# Editing a nanobody against a bacterial HNH endonuclease

The target is a bacterial HNH endonuclease, or possibly one domain of it.

Target sequence: MPIESLPTFTKPARQRWESIPADTRKRLLSNVWCGHCRHETAITHFSGAIKGGDLLLVGQCTACHGDVARVIEGS

The binder is a nanobody, numbered sequentially along its chain instead of by an antibody scheme.

Starting sequence: DVQLVESGGGLVQPGGSLRLSCAYSGSVRSIKPLDWYRQAPGKERELVAGININYANYADSTNYADSVKGRFTISRDSAKNTVYLQMNSLKPEDTAVYYCNAYTIRYLESYNYWGQGTQVTVSS

Co-folded model of the target and the binder:
């Protein structure tokens, strides 16, 4: 597809995500646990939302394409 | 911190059933997968079953070692912070210490938690 959609974020989630330094964001995206592969992996094609005060990223494991999630605690 | 406690092991005849429990406590609301492993004497610890909480779909996904598919079922009760392993049609080769395991990432730090294990013995 010629248009790659940016990650779909709710407005509060985007604000929280963009408040994180860029280098830290890269580390968070590569520091995701895949329950199927049983190792740390990178997340791709992810969306973001606030759940219970935390930033929740949901997407796919780059290795197996299975569903993965990354919780980034707000406090 | 996170603590895992297994229970429900015991001695059972071939063909019998057992239900193992893994109770978890501490800062566990962000724990995603909870796995059962087993270790027979002289063998490496091996994965038996895993449950991965899928926040996007609000449905859990499960996986099983080939040797236990169709006989074992992993499930959870979030109200009790407990994961179960229902073991049916048990065979002598299922004899092992069973451990529950949780791998948690908080911000940029990784934590790997193991229970103390519960013995399952399948013997005529």
């Amino acid at each position: 597809m010629p248009i790659e959609s940016l990650p779909t974020f709710t407005k509060p989630a985007r604000q929280r995500w963009e408040s994180i330094p860029a280098d830290t964001r890269k580390r968070l995206l590569s520091n995701v646990w895949c329950g199927h592969c049983r190792h740390e992996t990178a997340i791709t094609h992810f969306s973001g939302a606030i759940k219970g005060g935390d930033l929740l990223l949901v997407g796919q494991c780059t290795a197996c394409h299975g569903d993965v999630a990354r919780v980034i605690e707000g406090s | 911190d996170v603590q895992l406690v297994e229970s429900g092991g015991g001695l059972v005849q071939p063909g019998g059933s057992l239900r193992l429990s893994c109770a978890y406590s501490g800062s566990v609301r962000s724990i995603k997968p909870l796995d059962w492993y087993r270790q027979a004497p002289g063998k490496e610890r091996e994965l038996v079953a895993g449950i991965n909480i899928n926040y996007a779909n609000y449905a859990d996904s499960t996986n099983y070692a080939d040797s236990v598919k169709g006989r074992f079922t992993i499930s959870r009760d979030s109200a009790k912070n407990t994961v179960y392993l229902q073991m049916n049609s048990l065979k002598p080769e299922d004899t092992a210490v069973y451990y529950c395991n949780a791998y948690t990432i908080r911000y940029l730090e990784s934590y790997n938690y193991w229970g103390q294990g519960t013995q399952v013995t399948v013997s005529s």

The target's site spans helical residues (Thr24, Arg27, Leu28), strand residues (including Asn31 to Trp33, Arg38, Glu40, Lys51 and Ala69 to Ile72) and loop residues (Ile20, Gly35, Glu73). Every structure and outcome here is computed, and none is measured.

Each step edits the parent, the best design so far. Edited positions belong to the binder, and their contact partners to the target.

## Step 1: Tyr55Ala

Problem: The model cannot place the starting design reliably, so CDR2's Tyr55 has no known partner. What does removing its ring do?

Solution: The predicted effect is neutral. Placement stays uncertain, and the edit is dropped.

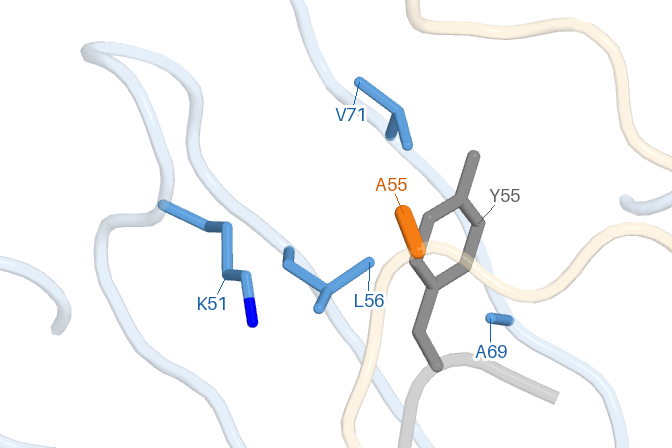
Tyr55Ala near target Lys51, Leu56, Ala69 and Val71, with the old side chain gray, the new one orange and target residues blue. In every panel, a dashed line is a polar contact in that particular model; the text goes by what most predictions agree on, which may be fewer bonds.

## Step 2: Tyr103Ile

Problem: Tyr103, in CDR3, also lacks established contacts. How does a branched aliphatic side chain compare with its phenol?

Solution: The calculation rates them about equally. Neither gives a dependable binding geometry, and tyrosine stays.

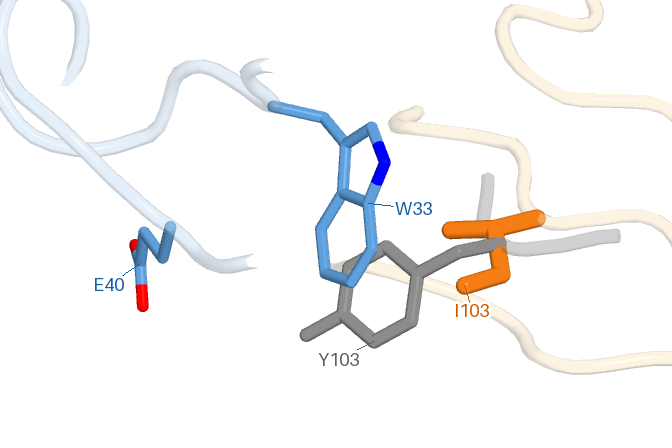
Tyr103Ile near target Trp33 and Glu40.

## Step 3: Tyr107Phe + Ser110Val

Problem: These CDR3 residues have no assignable partners in the parent. What if both lose their hydroxyls?

Solution: The pair is disfavored by the calculation. Lost hydrogen bonding could contribute, but the complex remains unresolved and neither edit can be singled out.

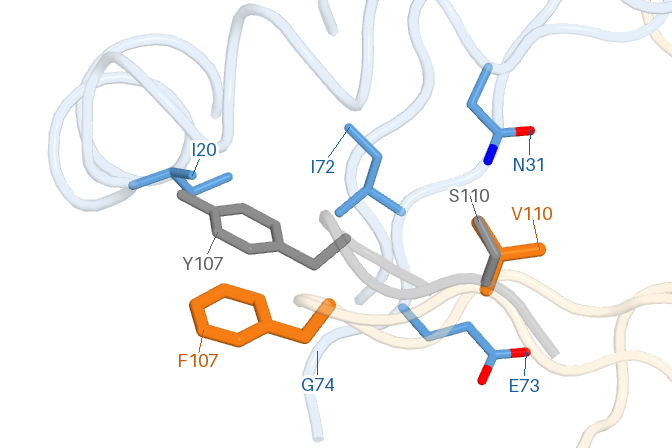
Tyr107Phe + Ser110Val near target Ile20, Asn31, Ile72, Glu73 and Gly74, with the old binder overlaid on the new pose.

## Step 4: Asp35Trp + Tyr103Leu

Problem: CDR1's Asp35 trades its charge for a bulky ring, while Tyr103 becomes aliphatic. With neither yet located on the target, what follows?

Solution: The design is less likely to bind, by the model. No trustworthy contacts emerge to explain why or to separate the edits.

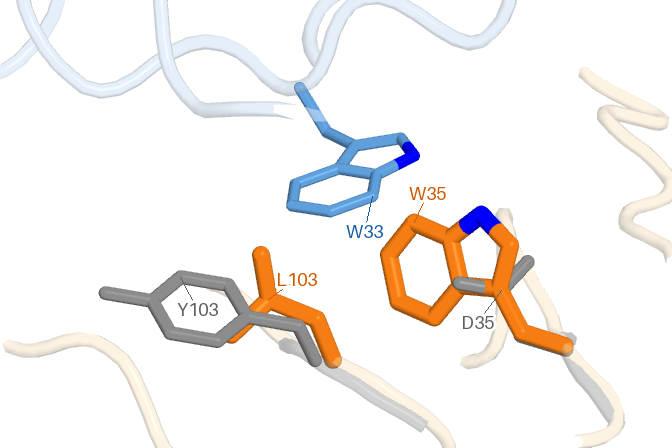
Asp35Trp + Tyr103Leu near target Trp33, with the old binder overlaid on the new pose.

## Step 5: Glu109Leu

Problem: Glu109, in CDR3, has no defined partner. Does swapping its acid for a hydrophobic group matter?

Solution: The modelled interaction is essentially unchanged and still poorly defined. The parent stands.

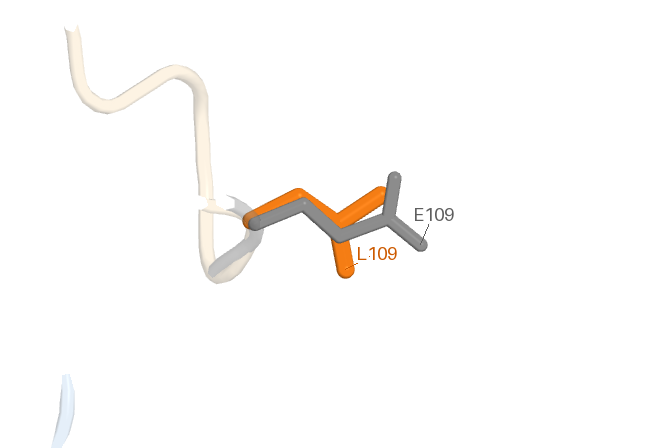
Glu109Leu, with no target residue close enough to draw.

## Step 6: Arg106Glu

Problem: The contacts of CDR3's Arg106 are likewise unknown. What comes of reversing its charge?

Solution: The reversal is expected neither to help nor to hurt. The binder remains unplaced, and arginine is kept.

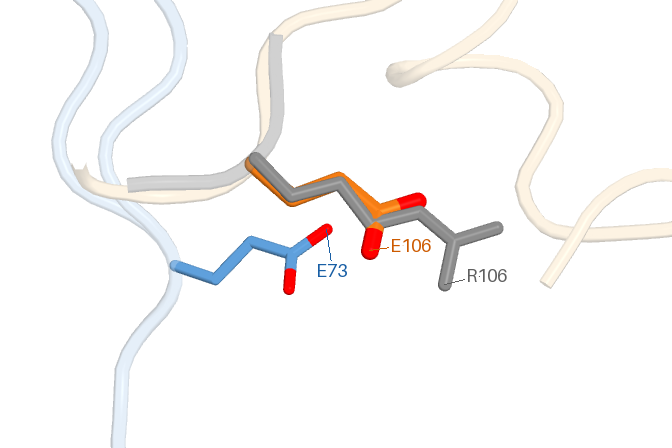
Arg106Glu near target Glu73.

## Step 7: Ser110Lys

Problem: Ser110, still without a known contact, becomes long and positively charged. How does the model respond?

Solution: It registers no real difference. With the geometry unsettled, this says little about the position, and serine stays.

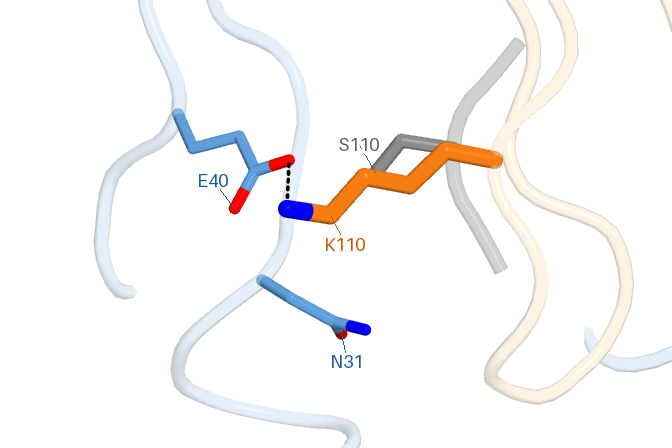
Ser110Lys near target Asn31 and Glu40.

## Step 8: Pro33Phe

Problem: Pro33 constrains the CDR1 backbone and has no established partner. What does a large aromatic do here?

Solution: The predicted effect is negligible. The binder still finds no convincing orientation, so the edit is dropped.

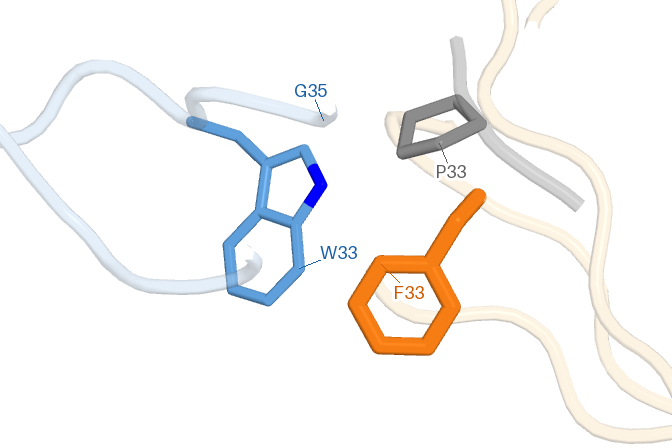
Pro33Phe near target Trp33 and Gly35.

## Step 9: Pro33Ala

Problem: The same proline, its contacts unknown, now becomes alanine. What does a simple methyl group do?

Solution: The modelled interaction gets stronger, and this design becomes the parent. A credible pose appears, with Ala33 against the target's Trp33. Since phenylalanine makes no difference, removing proline is apparently not enough: a small side chain probably lets the loop settle beside the indole ring.

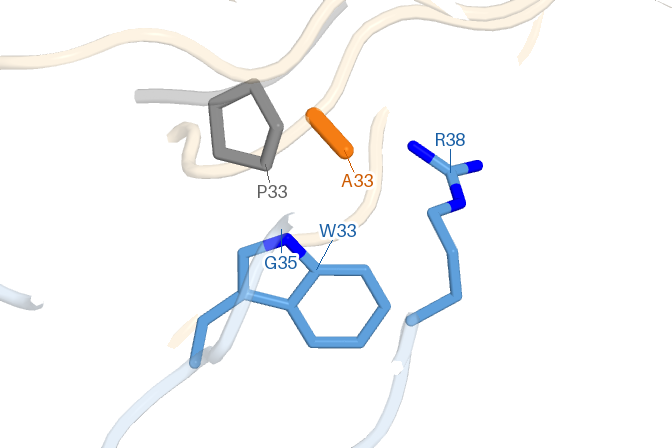
Pro33Ala near target Trp33, Gly35 and Arg38.

## Step 10: Tyr58Asp + Tyr103Trp

Problem: CDR2's Tyr58 rests against the target's Asp67. Tyr103 touches Trp33 and Glu40, hydrogen bonding to the latter. What if one becomes acidic and the other larger?

Solution: The predicted effect is negative, and the pose becomes unreliable. Asp58 may repel Asp67, or tryptophan may fail to replace the phenol's hydrogen bond. This step cannot distinguish the two.

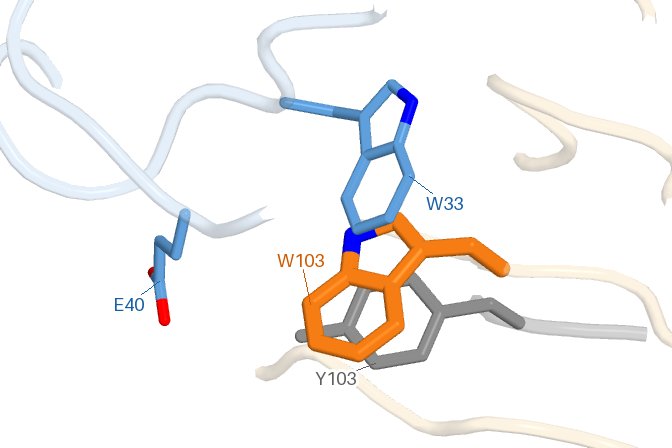
Tyr103Trp near target Trp33 and Glu40.

## Step 11: Ala33Gly

Problem: Ala33 lies against the target's Trp33. What happens when its methyl is removed?

Solution: The modelled interaction gets weaker, and the placement is lost. Glycine offers less surface and loosens the backbone. Taken with proline and phenylalanine, this suggests the position suits a small side chain better than a large one or none.

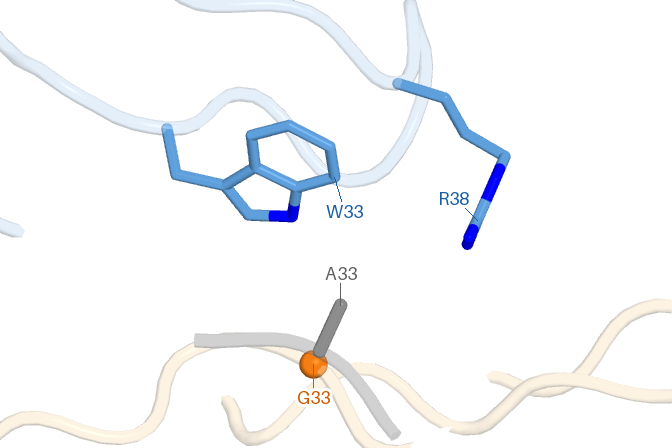
Ala33Gly near target Trp33 and Arg38.

## Step 12: Ser110Gly

Problem: In the current parent, Ser110 hydrogen bonds to the target's Glu40. How does glycine compare?

Solution: The edit is expected to hurt. The binder no longer docks convincingly, plausibly because the hydroxyl is gone and CDR3 is more flexible. Lysine's earlier neutrality came in a parent with no defined bond to lose.

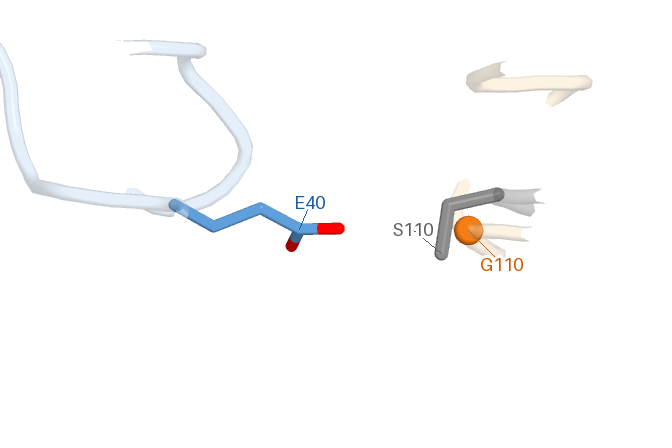
Ser110Gly near target Glu40.

## Step 13: Ile105His

Problem: CDR3's Ile105 nestles among the target's Asn31, Trp33 and Glu40. With polar neighbors like these, what does an imidazole do?

Solution: By the model, binding becomes less likely. No dependable pose remains. A flat, polar ring may fill this space less well than a branched hydrocarbon.

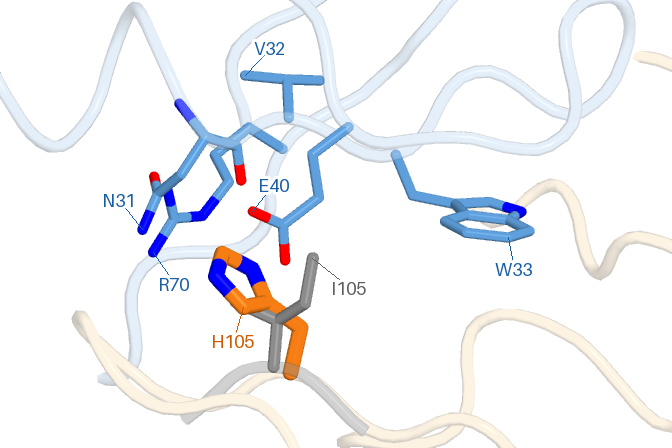
Ile105His near target Asn31, Val32, Trp33, Glu40 and Arg70.

## Step 14: Leu108Gly

Problem: Leu108, in CDR3, leans on Arg27 and Leu28 of a target helix. What follows from deleting its side chain?

Solution: The modelled interaction gets much weaker, and the complex loses definition. Leucine probably anchors the loop by covering Leu28 and the aliphatic stem of Arg27, though glycine's flexibility may add to the cost.

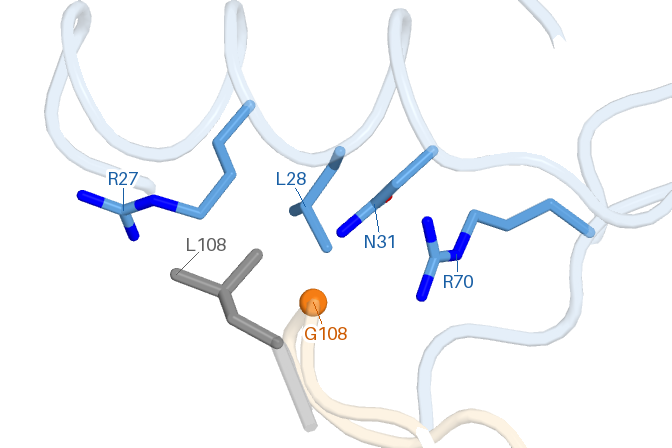
Leu108Gly near target Arg27, Leu28, Asn31 and Arg70.

## Step 15: Ile105Phe

Problem: Ile105 still contacts the target's Asn31, Trp33 and Glu40. How does a larger, nonpolar ring fare?

Solution: The calculation disfavors it and can no longer position the binder. Hydrophobicity alone seems insufficient, and the ring may be too bulky.

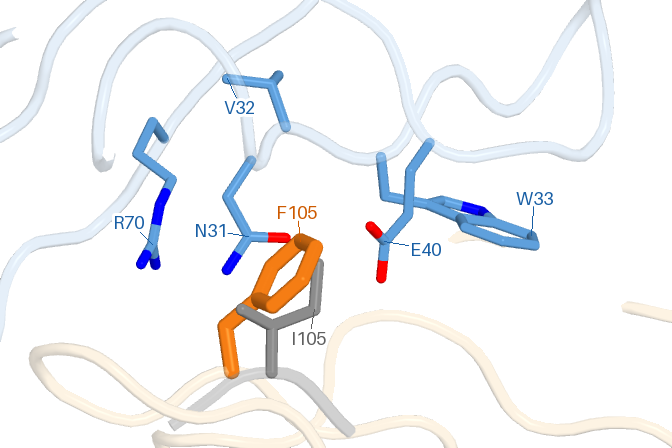
Ile105Phe near target Asn31, Val32, Trp33, Glu40 and Arg70.

## Step 16: Arg29Ser + Lys32Val

Problem: In CDR1, Arg29 forms salt bridges with the target's Asp54 and Glu73 and lies against Glu73, while Lys32 touches Trp33. What if both become shorter and uncharged?

Solution: The predicted effect is strongly positive, making this the parent. Ser29 has no persistent contact, and Val32 stays against Trp33. The binder's Arg106 now reaches Glu73, while Ile105 leaves Asn31.

Valine may suit the indole better than lysine, or removing Arg29 may free Glu73 for CDR3. Neither edit is isolated, but the salt bridges are evidently dispensable in this combination.

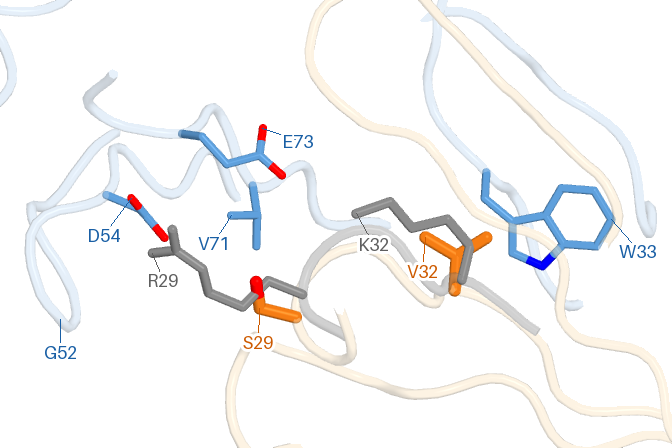
Arg29Ser + Lys32Val near target Trp33, Gly52, Asp54, Val71 and Glu73.

## Step 17: Ile105Leu

Problem: Ile105 now touches the target's Trp33 and Glu40. Does it matter where its side chain branches?

Solution: Leucine is expected to hurt. It keeps Trp33 and reaches Asn31, Val32 and Arg70, but loses Glu40. Touching more residues need not mean fitting better: isoleucine's branch near the backbone may be the closer match.

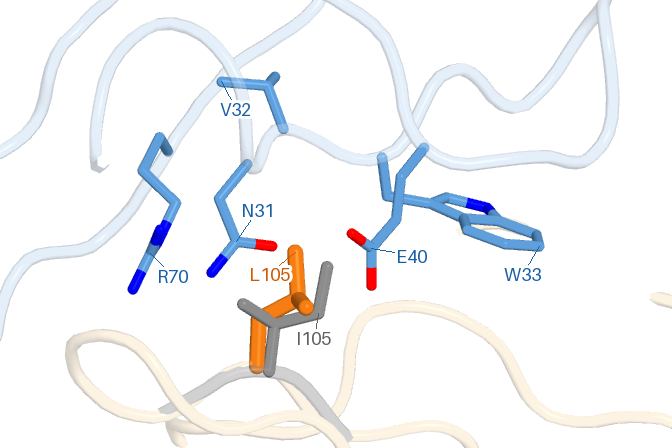
Ile105Leu near target Asn31, Val32, Trp33, Glu40 and Arg70.

## Step 18: Arg106Tyr

Problem: Arg106 lies against the target's Glu73, without a salt bridge. What does a neutral aromatic do beside this acid?

Solution: The calculation favors it, and it is carried forward. Tyr106 keeps the Glu73 contact, Ile105 regains Asn31, and Tyr107 gains a backbone hydrogen bond to Asn31. The ring may seat CDR3 better. Positive charge seems unnecessary here, consistent with glutamate's earlier neutrality, although that parent lacked a settled pose.

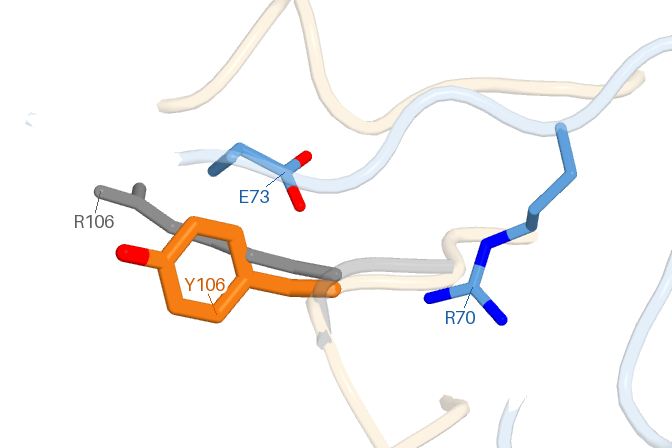
Arg106Tyr near target Arg70 and Glu73.

## Step 19: Ile105Gln

Problem: Ile105 again sits among the target's Asn31, Trp33 and Glu40. How does an amide capable of hydrogen bonding compare?

Solution: The design is far less likely to bind, by the model. Gln105 hydrogen bonds to Glu40 and the Asn31 backbone, but gives up isoleucine's nonpolar contacts, and Tyr103 stops resting on Glu40. The new bonds apparently cannot repay the lost fit. All the substitutions here point toward a compact, beta-branched hydrophobe.

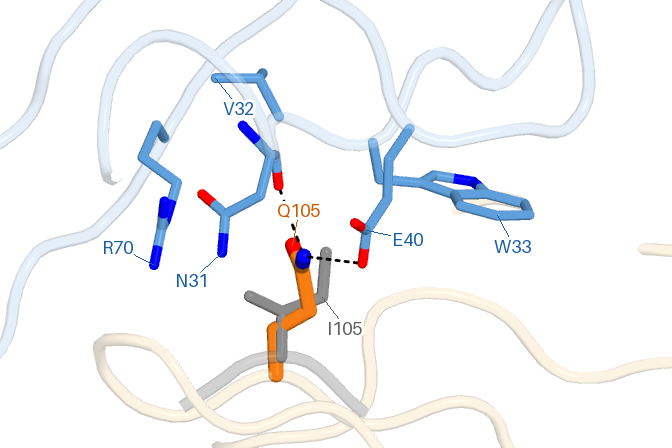
Ile105Gln near target Asn31, Val32, Trp33, Glu40 and Arg70.

## The resulting design

The best design comes from step 18 and carries Arg29Ser + Lys32Val + Pro33Ala + Arg106Tyr. It is predicted to be far more likely to bind than the start, with moderate confidence in its interface.

Final sequence: DVQLVESGGGLVQPGGSLRLSCAYSGSVSSIVALDWYRQAPGKERELVAGININYANYADSTNYADSVKGRFTISRDSAKNTVYLQMNSLKPEDTAVYYCNAYTIYYLESYNYWGQGTQVTVSS

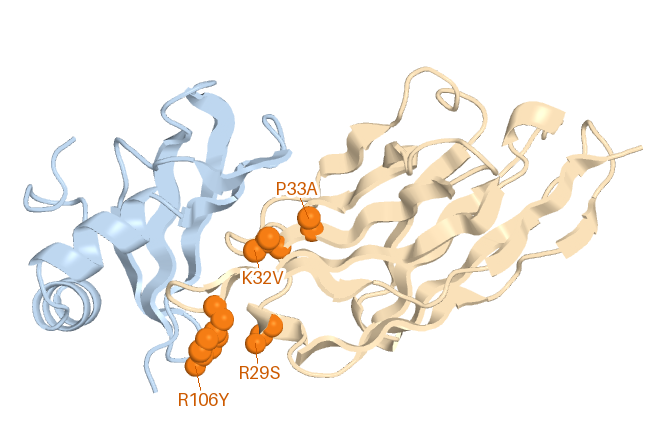
The whole complex, with the target pale blue, the binder pale orange and side chains that differ from the start as orange spheres.

## What this target wants

The predictions favor nonpolar cover for the target's Trp33, supplied by the binder's Val32, Ala33, Tyr103 and Ile105. Position 33 does best with a methyl group, and position 105 with isoleucine's particular shape. Nearby, the target's Glu40 takes hydrogen bonds from the hydroxyls of Tyr103 and Ser110.

Along CDR3, they favor an aromatic at 106 against the target's Glu73 and a hydrophobic Leu108 against Arg27 and Leu28. Between them, the binder's Tyr107 touches Thr24 and Ile72 and makes backbone hydrogen bonds with Asn31, Arg70 and Glu73.

Other modelled contacts have less direct support from the edits. The target's Arg38 forms a salt bridge with the binder's Asp35 and hydrogen bonds with Asn52 and framework Asn63. In CDR2, Tyr55 and Ala56 meet the target's Val71 and Val58 respectively, while Asn57 hydrogen bonds to Lys51.

The calculations argue against glycine at binder positions 33, 108 and 110, against rings, leucine or glutamine at 105, and against keeping the long, basic pair at 29 and 32. Overall, they favor a close fit over simply adding salt bridges or hydrogen bonds.